# Fitting a nanobody to an acyl-CoA thioester hydrolase

The target is an acyl-CoA thioester hydrolase from Micrococcales: MSGDSAFGYPVDVRFFEVDSLGVVFNMWYLGWCDEAMSAYLEHLGHGYRTLRESGYDAVLRRAELDWVDSLQAFESARVRVRVEHIGSTSFRLGYDIERTSPGERDGQSCAHVSITYVCVTVADRAKAPIPLGLRTALEQDRSGQGVDPAVPARPTCG

The starting binder is a nanobody: QVQLVESGGGVVQTGDSLMLSCTVSGHVSEDDIVGWFRQTPRKQREFVAAILSAINLMIYGNSVKGRFTVSRDNAKNMVYLRMNSLKPEDTAVYFCAVLFNPLLNVVNPENWDYWGQGTQVTVSS

Backbone model:
């Protein structure tokens, strides 16, 4: 089991996804993150269909993109998904976009995107607690992505 | 027509914080990208930060991530750049700009439609 590897979603940069200078449009980074998020939730067993059938949705609340380097047409990349934060009604996923094209730049980080999602009810779009099943899956995946040892307070009397 | 006026520049010490403001006038909506570049003598303009408020998207250049925050108050037609943990390397003229086509990559200054005149930020060691 590769518990210290984040879930990865492969993408290939297509010609129509770049501008006239061969640089990927901003919105395609968000699109790749959305595809990765959908695949990630399905991988956890809590895909969008499952959530909606239970009366819930997860909606984008905020996105931050930290630009590092450009991807070019016909390059390949992988979107790694990590759980950054789990709140009561919200969770934040980090998306590390790294080049996987053969060559000297293979493995190079291209961008980091941090997206905060808020759980809402489908019926009236009201903010709701993260459904228990999804919360548990996110917590379990976060633990499996790396060792986060809990160091309990030592008993004071030695 | 769009006009952009930067303010809030000045001389500060290493480690200080500073907030730049940009007054945006003319037809600029929440669907348009507004952002910040900076330029030192003999160098090309460097992307700093941008915001597309319609979808609450903020984009940051690599050299400023974790230290700078861009925000926009649409009711006041203002865009802000809060700069924390300033370093001498942040010394530059800072420009506010507007990009109407949200599909274009923000890091390329050639993609931007309107520019302010700039405000100087100087960080003393």
């Amino acid at each position: 089991m590769s518990g210290d590897s984040a879930f990865g979603y492969p993408v290939d940069v297509r010609f129509f996804e770049v501008d006239s200078l061969g640089v990927v449009f901003n919105m395609w980074y968000l699109g790749w993150c959305d595809e990765a998020m959908s695949a990630y939730l399905e991988h956890l067993g809590h895909g969008y269909r499952t959530l909606r059938e239970s009366g819930y949705d997860a909606v984008l609340r905020r996105a931050e993109l930290d630009w590092v380097d450009s991807l070019q047409a016909f390059e390949s990349a992988r979107v790694r998904v990590r759980v950054e934060h789990i709140g009561s009604t919200s969770f934040r996923l980090g998306y590390d976009i790294e080049r996987t094209s053969p060559g000297e730049r293979d493995g190079q980080s291209c961008a980091h995107v941090s997206i905060t999602y808020v759980c809402v009810t489908v019926a009236d779009r009201a903010k709701a607690p993260i459904p228990l099943g999804l919360r548990t899956a996110l917590e379990q995946d976060r633990s499996g992505q790396g060792v986060d040892p809990a160091v309990p307070a030592r008993p004071t009397c030695g | 027509q769009v006009q952009l006026v930067e303010s809030g520049g000045g001389v500060v010490q290493t480690g200080d914080s500073l907030m730049l403001s940009c007054t945006v006038s003319g037809h600029v909506s929440e669907d348009d990208i507004v952002g910040w570049f900076r330029q030192t003598p003999r160098k090309q303009r460097e992307f700093v930060a941008a915001i597309l408020s319609a979808i609450n998207l903020m984009i940051y250049g690599n050299s400023v991530k974790g230290r700078f925050t861009v925000s926009r108050d649409n009711a006041k037609n203002m865009v802000y750049l809060r700069m924390n943990s300033l370093k001498p390397e942040d010394t530059a003229v800072y420009f506010c700009a507007v990009l109407f086509n949200p599909l274009l990559n923000v890091v390329n200054p050639e993609n931007w439609d309107y520019w302010g005149q700039g405000t100087q930020v100087t960080v003393s060691s």

The site has two parts. The binder's CDR2 loop and adjoining framework pair, backbone to backbone, with a target strand at Ala63, Leu65 and Trp67. CDR3 covers a neighboring target loop and the start of a helix, from Val23 to Met27.

All structures and effects described here come from computation, not experiment. Numbering runs sequentially along each chain rather than by an antibody scheme, and residues are the binder's unless marked as the target's. Each round modifies the best design so far, called the parent, which is replaced only when a variant improves on it.

## Round 1

Ile33 changes to Val and Asn105 to Leu. In CDR1, Ile33 grazes target Asn26; in CDR3, Asn105 rests against target Val23 and Trp67 and hydrogen-bonds to the backbone of target Val24. Placed in the parent, the pair shifts predicted binding unfavorably.

No reliable pose emerges. Leucine cannot make asparagine's side-chain hydrogen bond and may offer too little in return, though either change could be responsible.

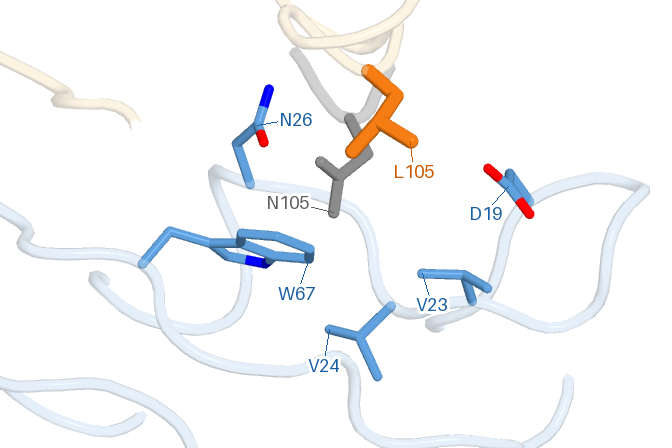
Asn105 to Leu, with the old side chain gray, the new one orange, and target residues, including Val23, Val24 and Trp67, blue. Each close-up shows one of several predicted models, with close polar atoms joined by dashes; the description keeps to bonds found in a majority of the models.

## Round 2

In CDR3, Leu103 changes to Val and Leu104 to Gln. Both leucines touch target Phe25, and Leu103 also meets target Met27. The binder is expected to grip about as tightly as the parent.

Val103 keeps only target Phe25. Gln104 leaves that ring but retains a backbone hydrogen bond to target Asn26, against which Val106 now settles. Some of the leucine packing therefore seems dispensable.

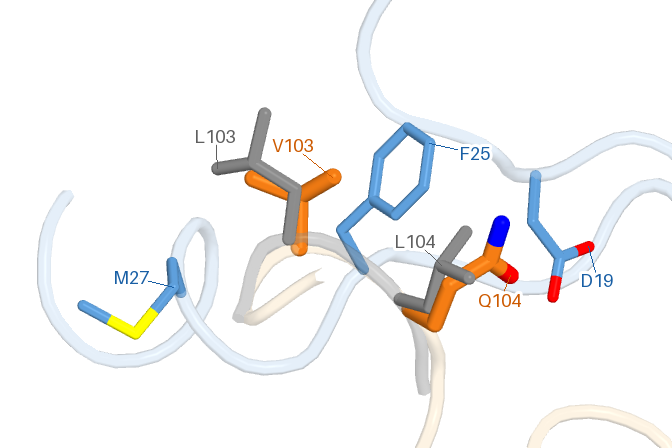
Leu103 to Val and Leu104 to Gln, beside target Asp19, Phe25 and Met27.

## Round 3

Further along CDR3, Val107 changes to Thr and Asn108 to Leu. Val107 lies against target Trp67, while Asn108 brushes target Leu21. Relative to the parent, the modelled association is unaltered.

Threonine, shaped much like valine, preserves the tryptophan contact. Leu108 only skims target Asp19 and Leu21, probably burying little of its nonpolar surface.

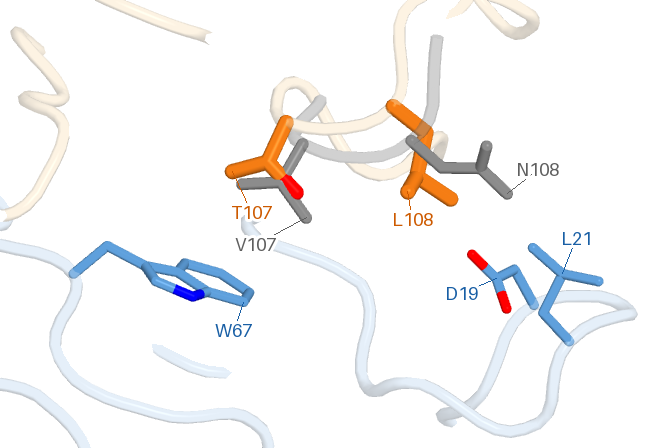
Val107 to Thr and Asn108 to Leu, with target Asp19, Leu21 and Trp67.

## Round 4

Leu103, which sits against target Phe25 and Met27, changes to Arg. This weakens predicted binding.

The variant cannot be placed with confidence, but a charged group plausibly suits these two nonpolar neighbors less well than leucine does.

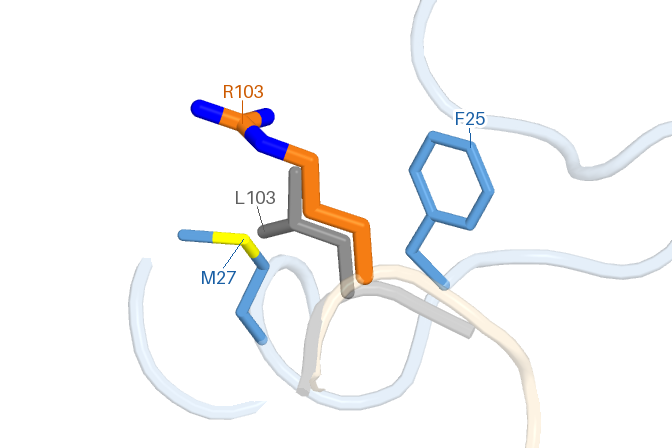
Leu103 to Arg, near target Phe25 and Met27.

## Round 5

Leu103 changes to Phe and Val107 to Arg. The leucine touches target Phe25 and Met27, and the valine target Trp67. Together the changes shift computed binding unfavorably.

The new contacts are uncertain. A rigid ring may fit poorly at 103, or a long, charged chain may be awkward in valine's compact place.

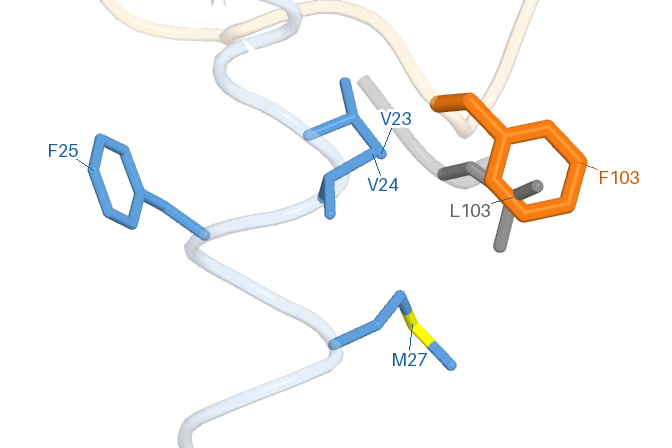
Leu103 to Phe, with target Val23, Val24, Phe25 and Met27.

## Round 6

Leu57 and Val107 both change to Ile. Leu57, in CDR2, contacts target Leu30 and Ala63; Val107 contacts target Trp67. The binder is predicted to grip more loosely than the parent.

There is no dependable pose to explain this. Both changes preserve nonpolar character, so shape is the likelier cause, perhaps the branch now close to the backbone at 57.

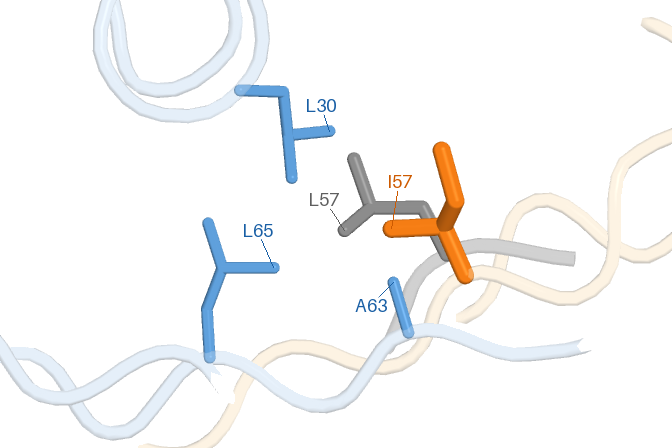
Leu57 to Ile, beside target Leu30, Ala63 and Leu65.

## Round 7

Ile55 and Leu103 both change to Met. Ile55, in CDR2, lightly touches target Met27, Leu30 and Leu60, while Leu103 rests on target Phe25 and Met27. The computed association stays about level with the parent's.

Met55 makes firmer contact with target Met27, and Met103 keeps both of leucine's partners. Flexible, nonpolar methionine apparently adapts to this surface without adding much.

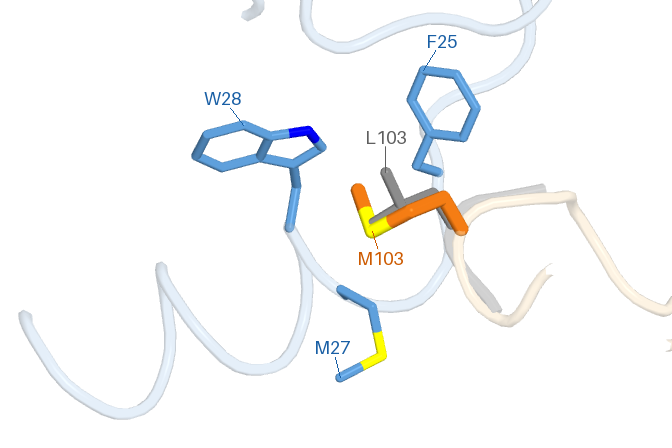
Leu103 to Met, with target Phe25, Met27 and Trp28.

## Round 8

Leu57 changes to Val and Leu104 to Ala. The first leucine meets target Leu30 and Ala63; the second meets target Phe25 and bonds through its backbone to target Asn26. The pair weakens modelled binding.

The pose is unresolved. Both side chains shrink, so lost packing is a reasonable guess, although it cannot be assigned to either alone.

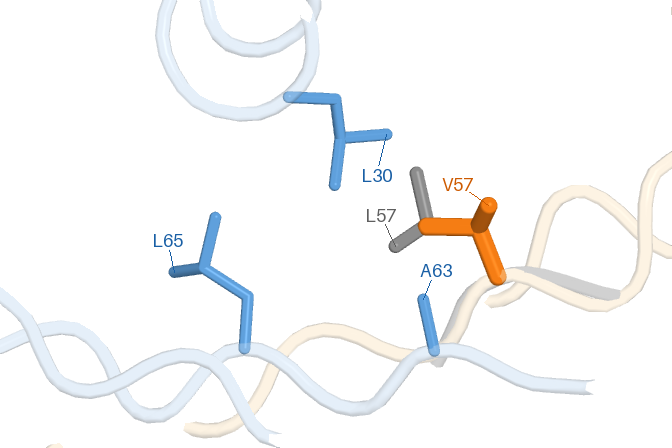
Leu57 to Val, near target Leu30, Ala63 and Leu65.

## Round 9

Asn56 changes to Gln and Pro102 to Arg. In CDR2, Asn56 lies against target Arg62 and hydrogen-bonds to the target backbone at Arg61 and Ala63. In CDR3, Pro102 grazes target Asn26 and Met27. In the parent, these changes shift predicted binding unfavorably.

No trustworthy structure results. The longer glutamine may overshoot the bond to target Arg61, or losing proline may loosen CDR3.

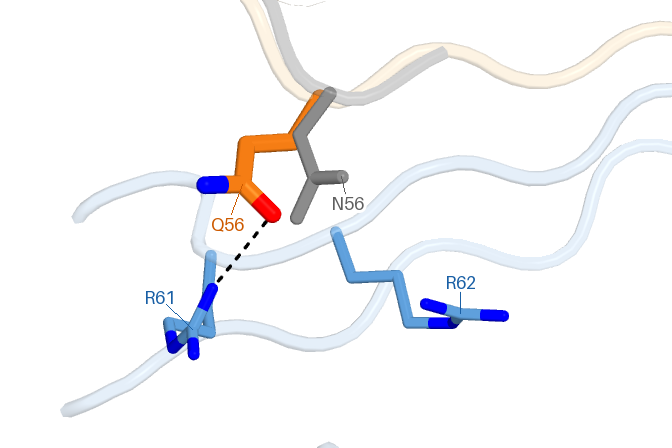
Asn56 to Gln, beside target Arg61 and Arg62.

## Round 10

Leu103 changes to Arg and Asn105 to Phe. Leu103 touches target Phe25 and Met27; Asn105 touches target Val23 and Trp67 and bonds to target Val24. The binder is expected to grip more tightly than the parent, and both changes are carried forward.

Arg103 retains only target Phe25. Phe105 gives up the hydrogen bond but keeps target Val23 and Trp67, and Val106 gains packing against target Asn26. Because Arg103 alone is unfavorable in round 4, the gain points to Phe105. Its broad ring probably covers the nonpolar patch well enough to repay the lost bond.

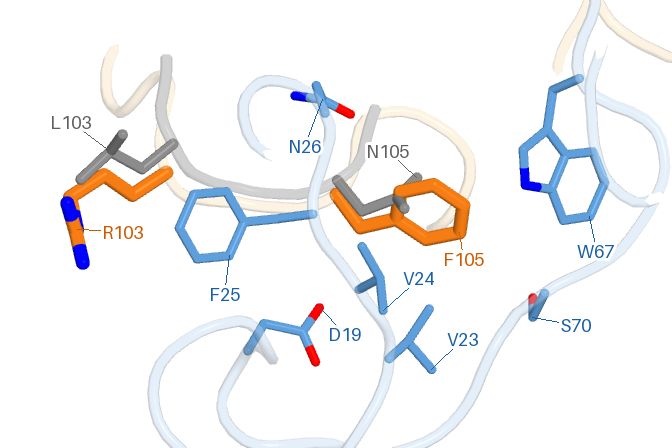
Asn105 to Phe and Leu103 to Arg, with target Val23, Phe25, Asn26 and Trp67.

## Round 11

Ile55, which in the new parent rests on target Met27, changes to Val. Relative to that parent, the predicted association is essentially unaltered.

Val55 keeps the same contact, suggesting that isoleucine's extra carbon contributes little.

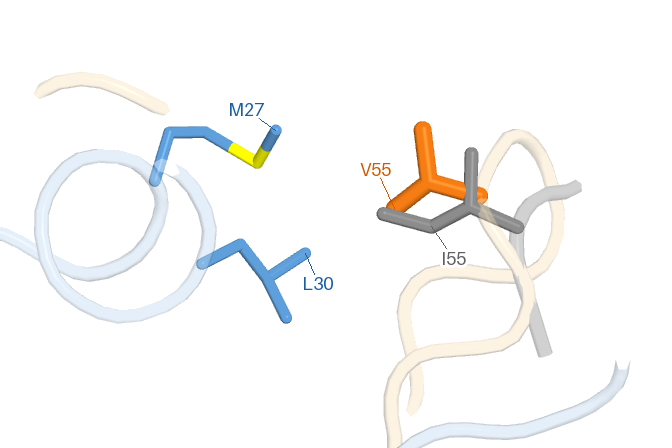
Ile55 to Val, near target Met27 and Leu30.

## Round 12

Leu52 and Phe105 both change to Ser. Leu52, in CDR2, brushes target Met27, while Phe105 covers target Val23 and Trp67. The pair greatly weakens computed binding.

No convincing pose is found. Small, polar serine presumably leaves the ring's patch uncovered, though the loss of Leu52 may also matter.

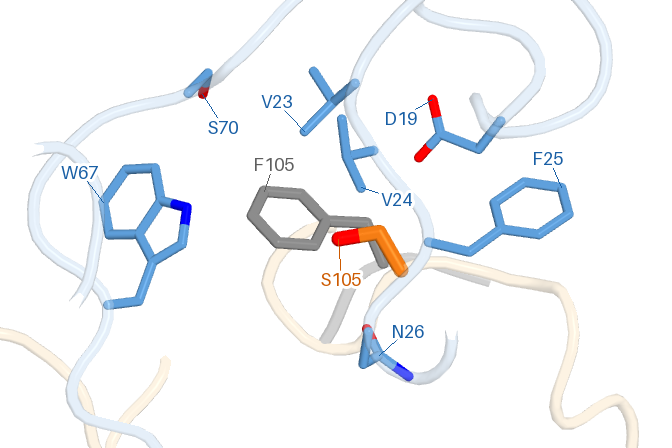
Phe105 to Ser, with target Val23, Phe25, Asn26 and Trp67.

## Round 13

Asn56 changes to Leu and Asn111 to Arg. Asn56 holds the target strand from Arg61 to Ala63, whereas Asn111, in CDR3, just reaches target Asp19. The predicted shift in binding is strongly unfavorable.

The contacts cannot be read reliably. Leucine has no side-chain group to bond with the backbone of target Arg61, a possible cause that cannot be separated from the effect of Arg111.

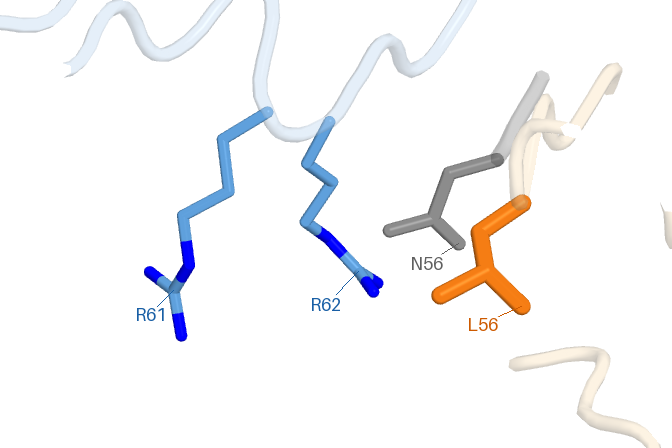
Asn56 to Leu, overlaid on the parent's pose beside target Arg61 and Arg62.

## Round 14

Ile33 changes to Trp and Leu104 to Val. Both adjoin target Asn26, Ile33 glancingly and Leu104 through a backbone hydrogen bond. The binder is expected to grip far more loosely than the parent.

Its placement is uncertain. Bulky tryptophan might crowd the loops, or valine's branching might disturb the backbone at 104.

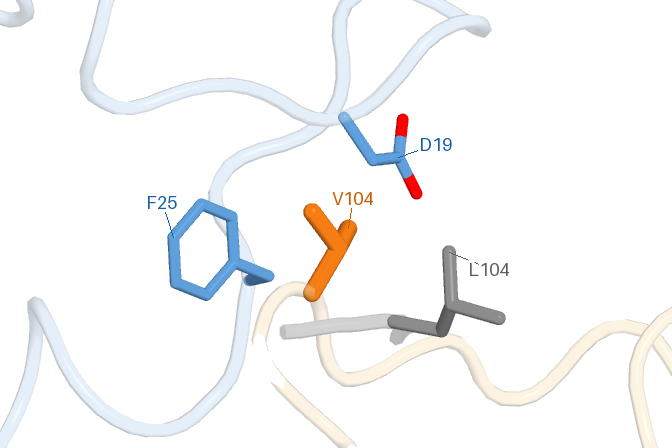
Leu104 to Val, overlaid on the parent's pose near target Asp19 and Phe25.

## Round 15

Leu52 changes to Trp and Pro102 to Val. Both skim target Met27, and Pro102 also brushes target Phe25 and Asn26. Relative to the parent, the modelled association is much weaker.

These light contacts do not explain the loss, and no firm pose is available. Crowding by tryptophan and a less rigid CDR3 are both possible.

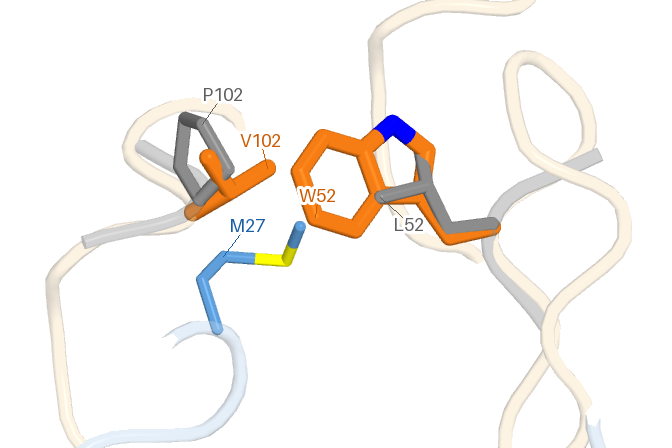
Leu52 to Trp and Pro102 to Val, overlaid on the parent's pose beside target Met27.

## Round 16

Phe105 changes to Ser and Trp112 to Tyr. Phe105 lies on target Val23 and Trp67; Trp112, in CDR3, has no lasting target contact. The pair sharply weakens predicted binding.

The pose is again undetermined. Ser105 is shared with round 12, which supports the inference that removing the ring is costly.

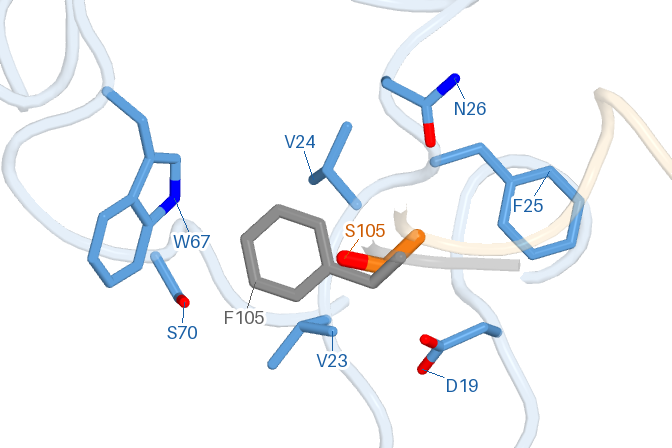
Phe105 to Ser, among target Val23, Val24, Phe25 and Trp67.

## Round 17

Leu57, in contact with target Leu30 and Ala63, changes to Phe. Placed in the parent, it produces a large favorable shift in predicted binding and is carried forward.

Phe57 keeps both partners and adds target Asn26, Met27 and Leu65. Pro102 gains a backbone hydrogen bond to target Asn26, while Val106 loses its packing there. The ring appears to fill the space between the target's helix and strand more fully than leucine, consistent with the poor showing of the variants carrying isoleucine or valine here.

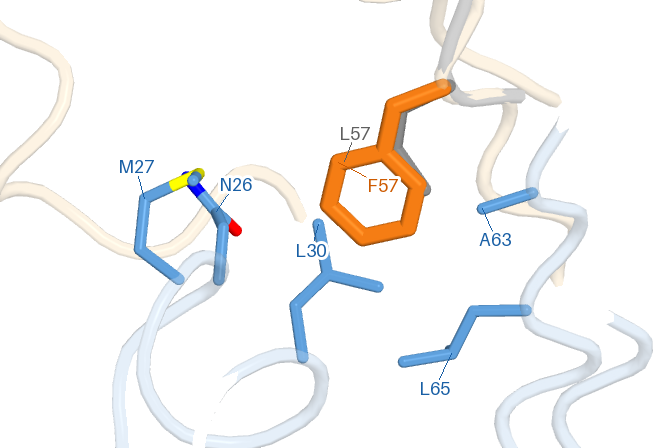
Leu57 to Phe, with target Asn26, Met27, Leu30, Ala63 and Leu65.

## Round 18

Ala54, in CDR2, changes to Gly, and Trp112 to Tyr. Neither old residue touches the target steadily. The binder is predicted to grip more tightly than the parent, and both changes are kept.

Neither new residue makes steady contact. Leu52 now meets target Asn26, Ile59 leaves it, and Phe57 loses target Met27. These contacts do not explain the gain; either change may help the loops settle.

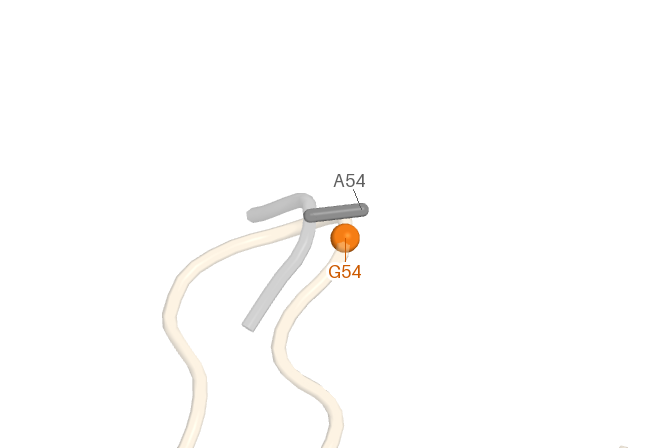
Ala54 to Gly, with no target residue close enough to draw.

## What this target wants from a binder

The best design carries Gly54, Phe57, Arg103, Phe105 and Tyr112, and is predicted to bind far better than the starting nanobody: QVQLVESGGGVVQTGDSLMLSCTVSGHVSEDDIVGWFRQTPRKQREFVAAILSGINFMIYGNSVKGRFTVSRDNAKNMVYLRMNSLKPEDTAVYFCAVLFNPRLFVVNPENYDYWGQGTQVTVSS

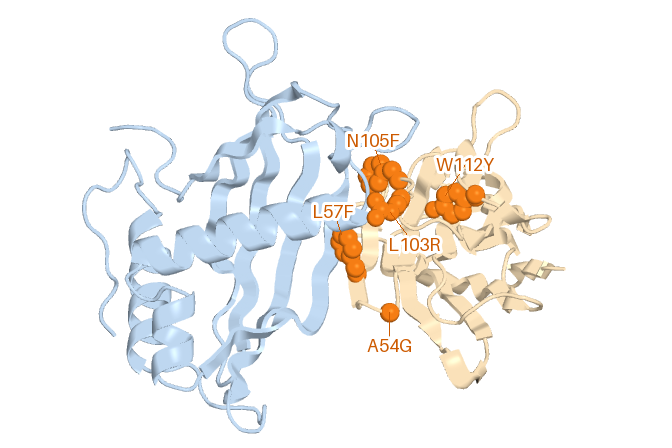
The final complex, with the target pale blue, the binder pale orange and the side chains that differ from the start as orange spheres.

The predictions favor two aromatic anchors. In the confidently modelled final interface, Phe57 lies against target Asn26, Leu30, Ala63 and Leu65, while Phe105 meets target Val23, Phe25, Asn26, Tyr29 and Trp67. Backbone hydrogen bonds frame them: Asn56, Met58, Tyr60 and Asn62 pair with the target strand, and Pro102, Leu104 and Val106 bond to target Asn26.

There is latitude at 55 for valine or methionine, at 103 for the same two, and at 107 for threonine. Arg103 remains in the design but is unfavorable on its own.

The predictions argue against serine at 105, isoleucine or valine at 57, replacing Asn56 or Pro102, and tryptophan at 33 or 52, although each of these warnings rests on paired changes. Overall, they favor keeping the backbone pairing intact and filling the nonpolar patches beside it with phenylalanine at 57 and 105.